The target was an odorant binding protein from Calliphora.

Target sequence: MNLLPKLLICFTIIALSYADEDGMSVKDIAEALISFGEDCDPKPEEEHIIEVVKNVPDAQYTSKCFRHCLMVQFEIIQEGSQVMDKEKTLDMMGSMFSDRKDDLGEIIDECNSKNEAIAEKCENAHAHGMCMLDLMKERGFDIPDLKDE

Starting binder sequence: DLKKILKLYKEFEKILKKMKSGKADPEELLKKAKKLAKEVLKELKKMRKNGNGNGPESKEELKELGFIAFMLIMQVQILQVKIEKERRRRRRQ

The predicted pose of the binder on its target:
């Protein structure tokens, strides 16, 4: 009689439970955002939401449009505008990075300056997202490493 | 539905208050924040399954719960980074 197969089954179950305790995942963030996509045009699918969450540089056009639709709903950008609202963006992001508000303010100004000429809303929103992420990384912000799970 | 959302929001505010005070054990705070985030996500999934048939009020409730979930998860992620950074600093000393 061989006990090894039974031990492997138990070990596999324990390993799955342990992985579940490693933290919150990309899918968990995407789940939180699904309802914000319902009224967006084009309407995003799960893969587009995931691309926004993961900040994929080479994102699909629908994903870029979802980022814009999301930024409008969060009041980061007004419909028809090519620049982020600095005060609203600081209110939201500053709560997450409360010791870095001055740095955030400078980053918002720089991204607005770089991207204000991009007239197409979906491409504009994508450029803002990439610009903010890149500049925050350059300045040493504590950016989470998101797990795929 | 509204009572559940208000309860979850009050628990969210308690976690944020403890984070701002600086006096809570950071690892215990992370554990509580992660647990609440999972509870909010579970409720969100349950409401989405049922709420698609309930009309516009359910849509607004889903967005509010989604926002709470998003904010909680982002705070958990940022807190994990800060705790791990502090652990590395202590090991070097």
């Amino acid at each position: 009689m061989n006990l090894l197969p039974k031990l492997l089954i138990c070990f596999t179950i324990i390993a799955l439970s342990y992985a579940d305790e490693d933290g919150m995942s990309v899918k968990d963030i995407a789940e939180a955002l699904i309802s914000f996509g319902e009224d967006c045009d084009p309407k995003p699918e799960e893969e587009h939401i995931i691309e926004v969450v993961k900040n994929v540089p080479d994102a699909q056009y629908t994903s870029k449009c979802f980022r814009h639709c999301l930024m409008v709903q969060f009041e980061i950008i007004q419909e028809g505008s090519q620049v982020m609202d600095k005060e609203k963006t600081l209110d939201m992001m500053g709560s997450m990075f409360s010791d870095r508000k001055d740095d955030l303010g400078e980053i918002i100004d720089e991204c607005n300056s770089k991207n204000e000429a991009i007239a197409e809303k979906c491409e504009n929103a994508h450029a803002h997202g990439m610009c903010m992420l890149d500049l925050m990384k350059e300045r040493g912000f504590d950016i989470p490493d998101l797990k795929d799970e | 539905d509204l009572k559940k959302i208000l309860k979850l929001y009050k628990e969210f505010e308690k976690i944020l208050k403890k984070m701002k005070s600086g006096k809570a054990d950071p690892e215990e705070l992370l554990k509580k924040a992660k647990k609440l985030a999972k509870e909010v996500l579970k409720e969100l999934k349950k409401m989405r399954k049922n709420g698609n048939g309930n009309g516009p009020e359910s849509k607004e409730e889903l967005k509010e719960l989604g926002f709470i979930a998003f904010m909680l998860i982002m705070q958990v992620q940022i807190l994990q980074v800060k705790i791990e950074k502090e652990r590395r600093r202590r090991r070097r000393q």

All structures and outcomes described here came from computational prediction, not from measurement.

## Trial 1

The binder mutations K34R, L41A, L44F and R48N together ranked far worse than the starting design. R34 gained a salt bridge to target D22, and F44 settled against target E31 and A32. However, A41 lost most of leucine's contact with target D28 and E31, while N48 lost the salt bridge to E31 and the contact with target I34. These losses may have outweighed the gains, although no mutation was isolated.

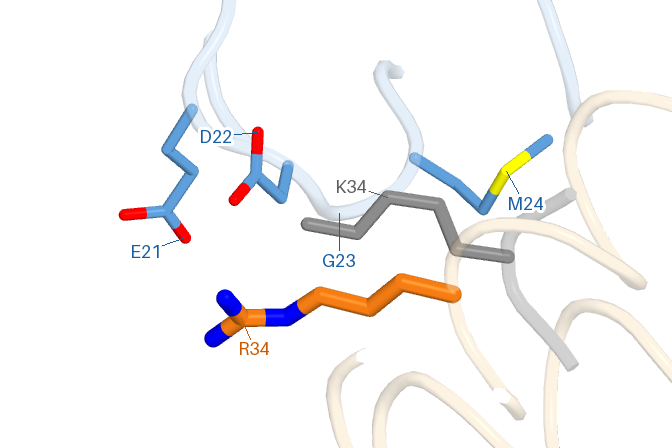
Binder K34R beside target E21, D22, G23 and M24, with the old side chain in gray, the new one in orange and target residues in blue. Each close-up shows one of several predicted models, with close polar atoms joined by dashes; the discussion ignores those that don't recur across predictions.

## Trial 2

F70W was predicted to diminish binding. On binder helix 3, F70 had sat among the hydrophobic target residues I29, L33, F74 and M92. Tryptophan reached target M96 but gave up I29, suggesting that the larger ring fitted this patch less well.

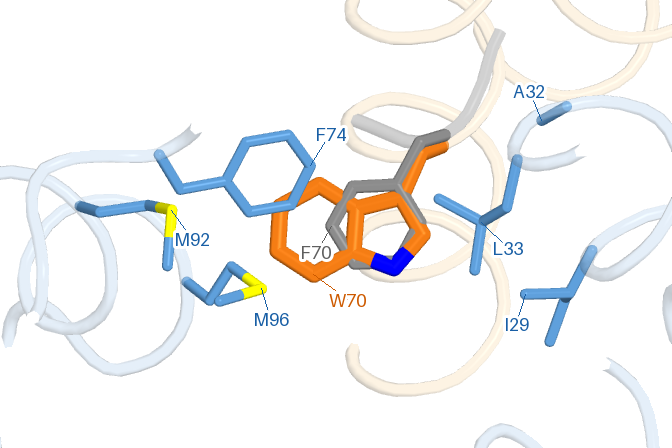
Binder F70W among target I29, A32, L33, F74, M92 and M96.

## Trial 3

With I73F, the binder came out behind in the prediction. The ring kept target M24 and I29 and extended to V53 and L146, but left D28. Elsewhere, binder V76 lost target M24, and binder L41 and R48 lost their packing and salt bridge, respectively, with target E31. The added bulk may have disturbed the neighboring interactions.

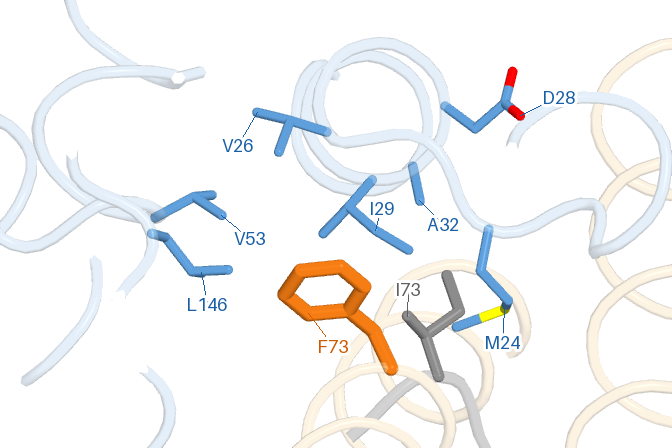
Binder I73F with target M24, D28, I29, V53 and L146.

## Trial 4

Predicted affinity decreased with R48Y. From binder helix 2, arginine had formed both a salt bridge with target E31 and a hydrogen bond to its backbone. Tyrosine retained only the contact with target I34. Binder K45 picked up a salt bridge to E31, but this apparently did not make up for the arginine.

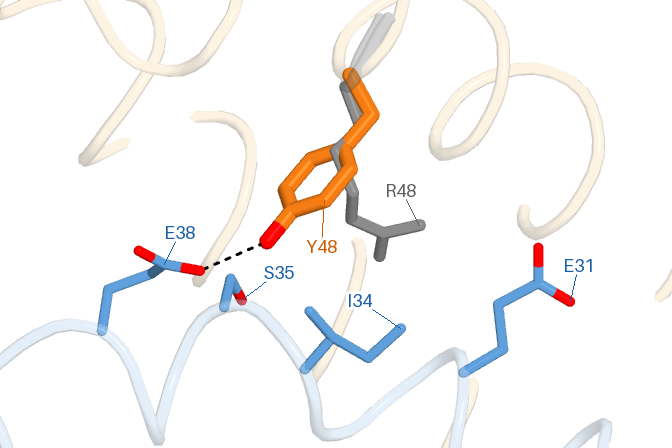
Binder R48Y near target E31, I34, S35 and E38.

## Trial 5

K82R was predicted to boost binding, and this variant replaced the starting design as the best design so far. On binder helix 3, lysine had simply rested against target D142. Arginine kept that contact, formed salt bridges with target D99 and D142, and hydrogen-bonded to the backbone of target M96. Binder M19 also gained contact with M96. Since the charge was unchanged, the benefit probably came from the reach of the guanidinium group and its ability to engage several partners at once.

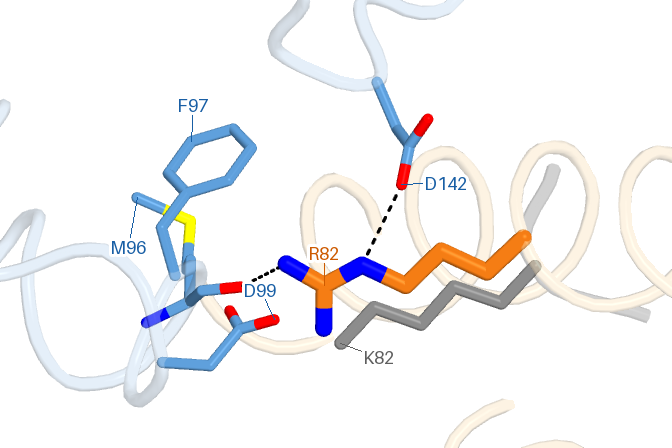
Binder K82R with target M96, F97, D99 and D142.

## Trial 6

Adding M19Y, K59Y, V81H and R82Y left the binder far behind the K82R design in the prediction. Y19 and Y82 made no consistent target contact, so the arginine's bonds to target M96, D99 and D142 disappeared. Y59 traded a salt bridge with target D39 for hydrogen bonds and packing, and H81 hydrogen-bonded to D142. Losing the salt bridges plausibly hurt, but the binder also shifted on the target, and no single cause could be identified.

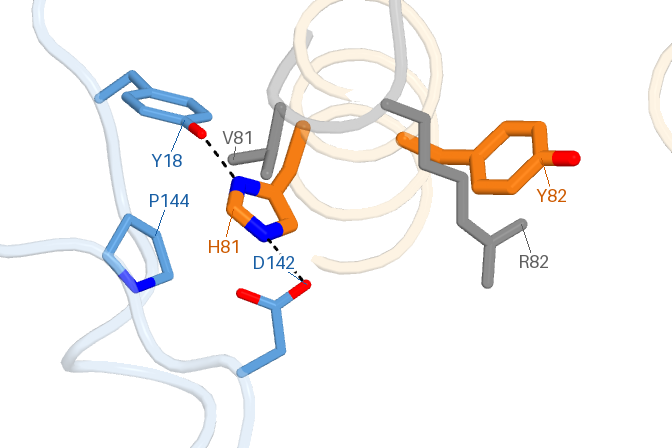
Binder V81H and R82Y with target Y18, D142 and P144, the old binder superimposed on the new pose.

## Trial 7

G66A ranked far worse than the best design so far. On binder helix 3, glycine had only grazed target A32 and F36. Alanine pressed against F36, while binder M19 lost target M96. There may have been too little room for even a methyl group, although the contacts alone did not explain so large a penalty.

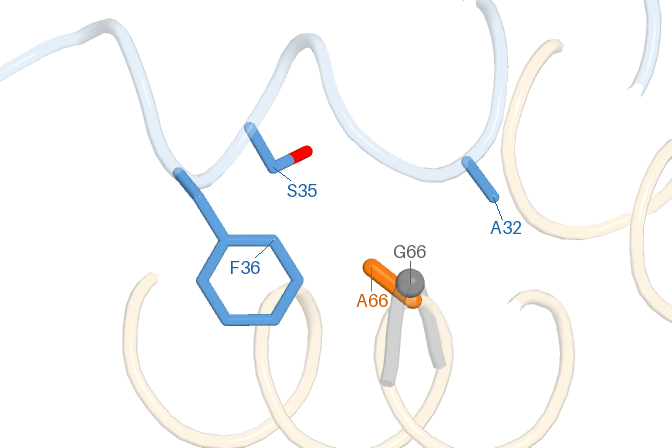
Binder G66A facing target A32, S35 and F36.

## Trial 8

A binder carrying K17A, K38Y, Q75M and Q77N was predicted to bind more tightly, and all four were carried forward with K82R. Y38 and M75 turned marginal contacts into packing against target M24 and M96, respectively. N77 kept the hydrogen bond to the backbone of target M24 and the contact with P144, and lay against M24 instead of L146. Position 17 stayed off the interface. Better nonpolar coverage of the two target methionines may have outweighed the lost salt bridge between binder R82 and target D99, but the gain could be credited only to the set.

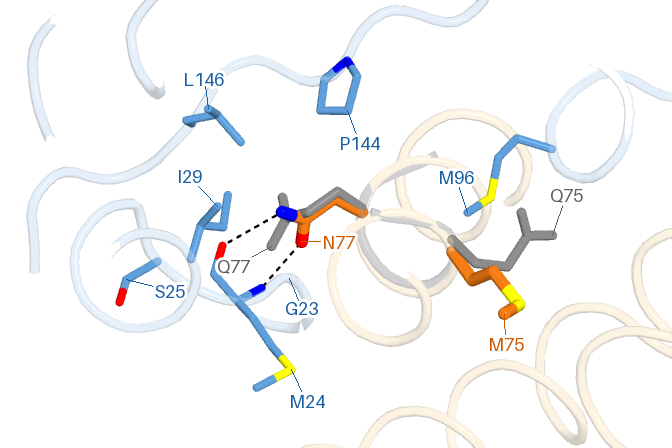
Binder Q77N and Q75M with target residues including M24, M96, P144 and L146.

## Trial 9

F67Y left predicted affinity about the same and was not retained. Either ring lay against target F74, so the hydroxyl seemed to add little. Elsewhere, binder R82 regained its salt bridge to target D99, while binder M75 lost target M96.

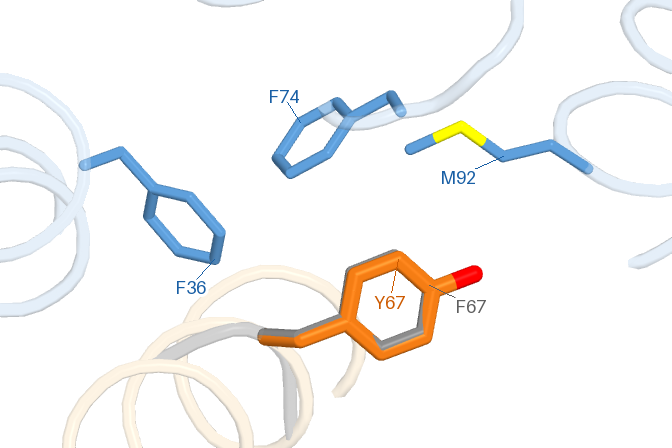
Binder F67Y beside target F36, F74 and M92.

## Trial 10

E64G ranked about level with the best design so far and was not kept. Neither residue at this helix 3 position engaged the target consistently, which probably explained the neutral result.

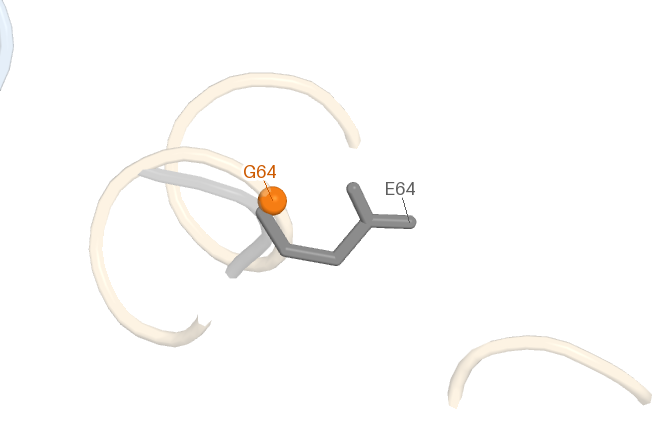
Binder E64G, with no target residue near enough to be drawn.

## Trial 11

Predicted binding was essentially unchanged by K59R, so lysine stayed. Both side chains formed a salt bridge with target D39. Unlike at binder position 82, arginine found no additional partners, suggesting that either positive residue sufficed.

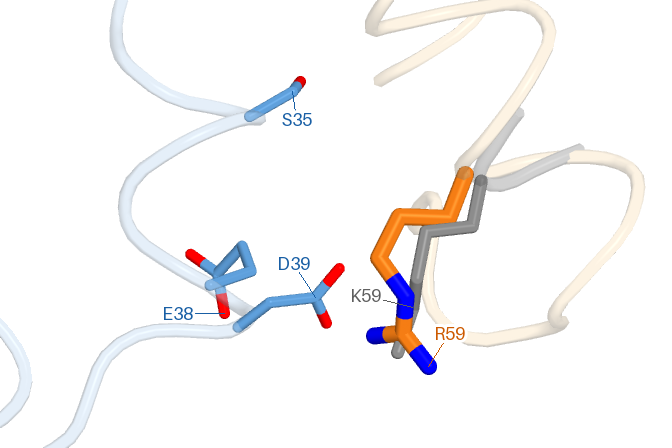
Binder K59R near target S35, E38 and D39.

## Trial 12

Predicted affinity decreased sharply with F70V, I73Y, Q80V and R82I. V70 kept only target L33 from the hydrophobic patch, and Y73 exchanged target D28 for V53. I82 still touched target D142 but could form neither arginine's salt bridge nor its hydrogen bond, while V80 preserved the contact with target D22. Binder N77 also lost its hydrogen bond to target M24. An underfilled patch and missing polar bonds were likely contributors, though their effects were not separated.

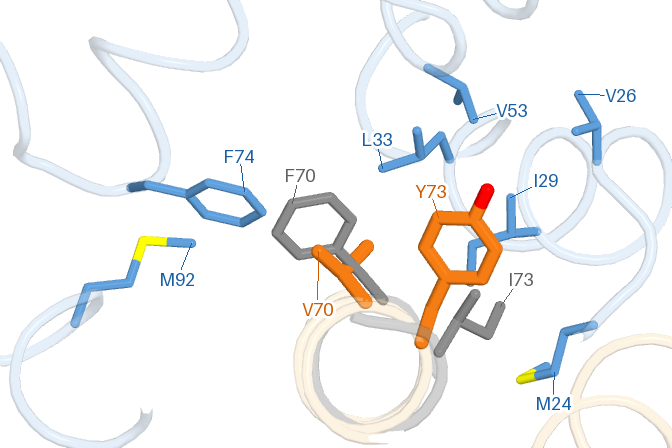
Binder F70V and I73Y among target M24, I29, L33, V53, F74 and M92.

## Trial 13

The variant with Y38F, I73V, Q80E and R82K was predicted to bind more weakly. F38 and V73 kept their target partners. E80 drew away from target D22, possibly through charge repulsion, and K82 only brushed target M96, D99 and D142. A cost from reverting to lysine would agree with trial 5, although the other mutations may have contributed.

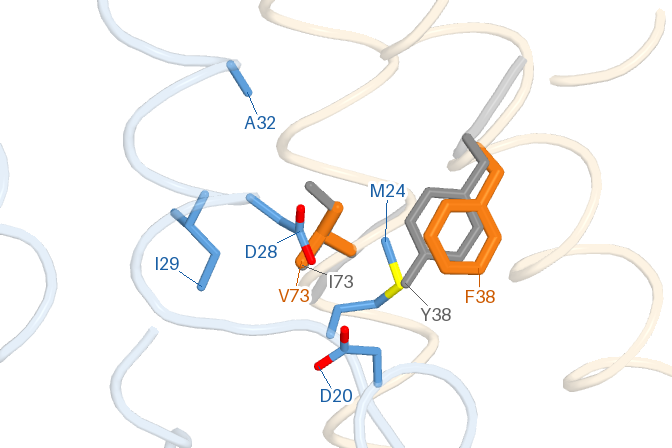
Binder I73V and Y38F with target D20, M24, D28, I29 and A32.

## Trial 14

L30V came out roughly even in the prediction and was not adopted. On binder helix 2, leucine had made only glancing contact with target D22, and valine made none that persisted. The position appeared too peripheral to matter much.

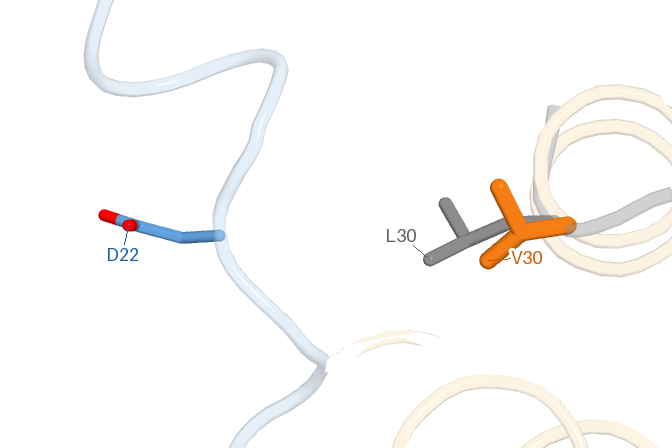
Binder L30V near target D22.

## Trial 15

Together, M19L, K63S, V76I and I78V were predicted to diminish binding greatly. S63 still met target F36 but lost the salt bridge to D39, the hydrogen bond to Q73 and the contact with S35. V78 kept target F97 but no longer reached M96 or P144. L19 retained target M96, and I76 retained target M24 while losing G23. The shorter side chains at 63 and 78 were the likeliest causes, though neither was tested alone.

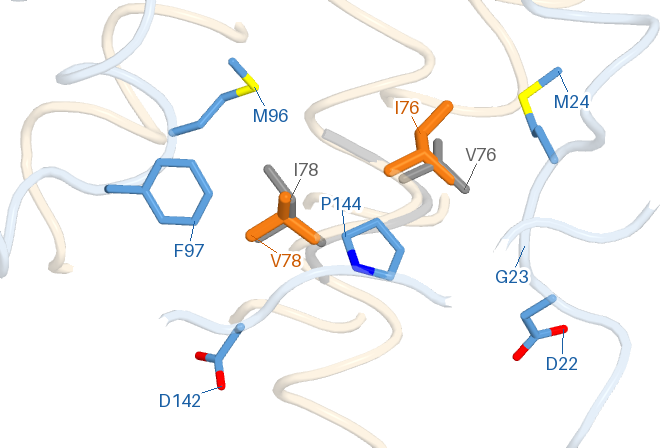
Binder I78V and V76I with target residues including G23, M24, M96, F97 and P144.

## Final design

The best design overall was that of trial 8, carrying K17A, K38Y, Q75M, Q77N and K82R. It ranked far better than the starting design, and its interface was predicted with confidence.

Final binder sequence: DLKKILKLYKEFEKILAKMKSGKADPEELLKKAKKLAYEVLKELKKMRKNGNGNGPESKEELKELGFIAFMLIMMVNILQVRIEKERRRRRRQ

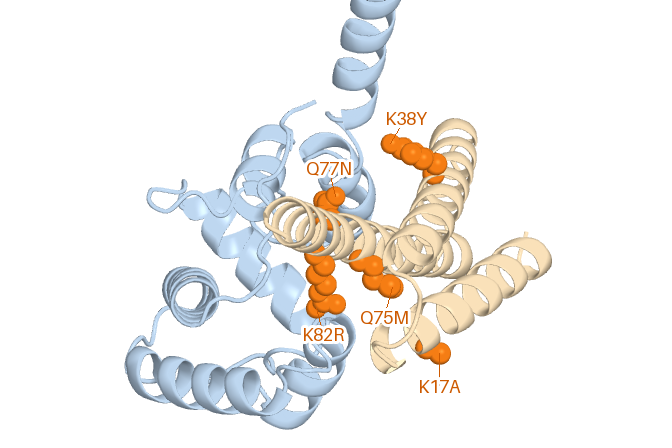
The whole final complex, with the target in pale blue, the binder in pale orange and side chains that differ from the start as orange spheres.

## What the predictions favored

The predictions favored a closely fitted hydrophobic face on binder helix 3. This meant phenylalanine at 70 against target I29, L33, F74 and M92, isoleucine at 73 against target M24, D28 and I29, and glycine at 66 opposite target F36. Binder M71, M74, M75 and I78 covered target M96, while binder Y38 and N77 met target M24, with N77 hydrogen-bonding to its backbone. The evidence for Y38, M75, N77 and I78 came only from combined mutations.

Around this face, the favored designs paired long, positive side chains with acidic target residues: binder R48 with E31, binder K59 and K63 with D39, and binder R82 and K85 with D142. Arginine at 82 was the only improvement traced to a single mutation.

The predictions tolerated the binder mutations L30V, K59R, E64G and F67Y without gain. They argued against added bulk at 66, 70 or 73 and against replacing arginine at 48 or 82. Less certainly, because those mutations came in groups, they also argued against shortening binder L41, K63, F70 or I78.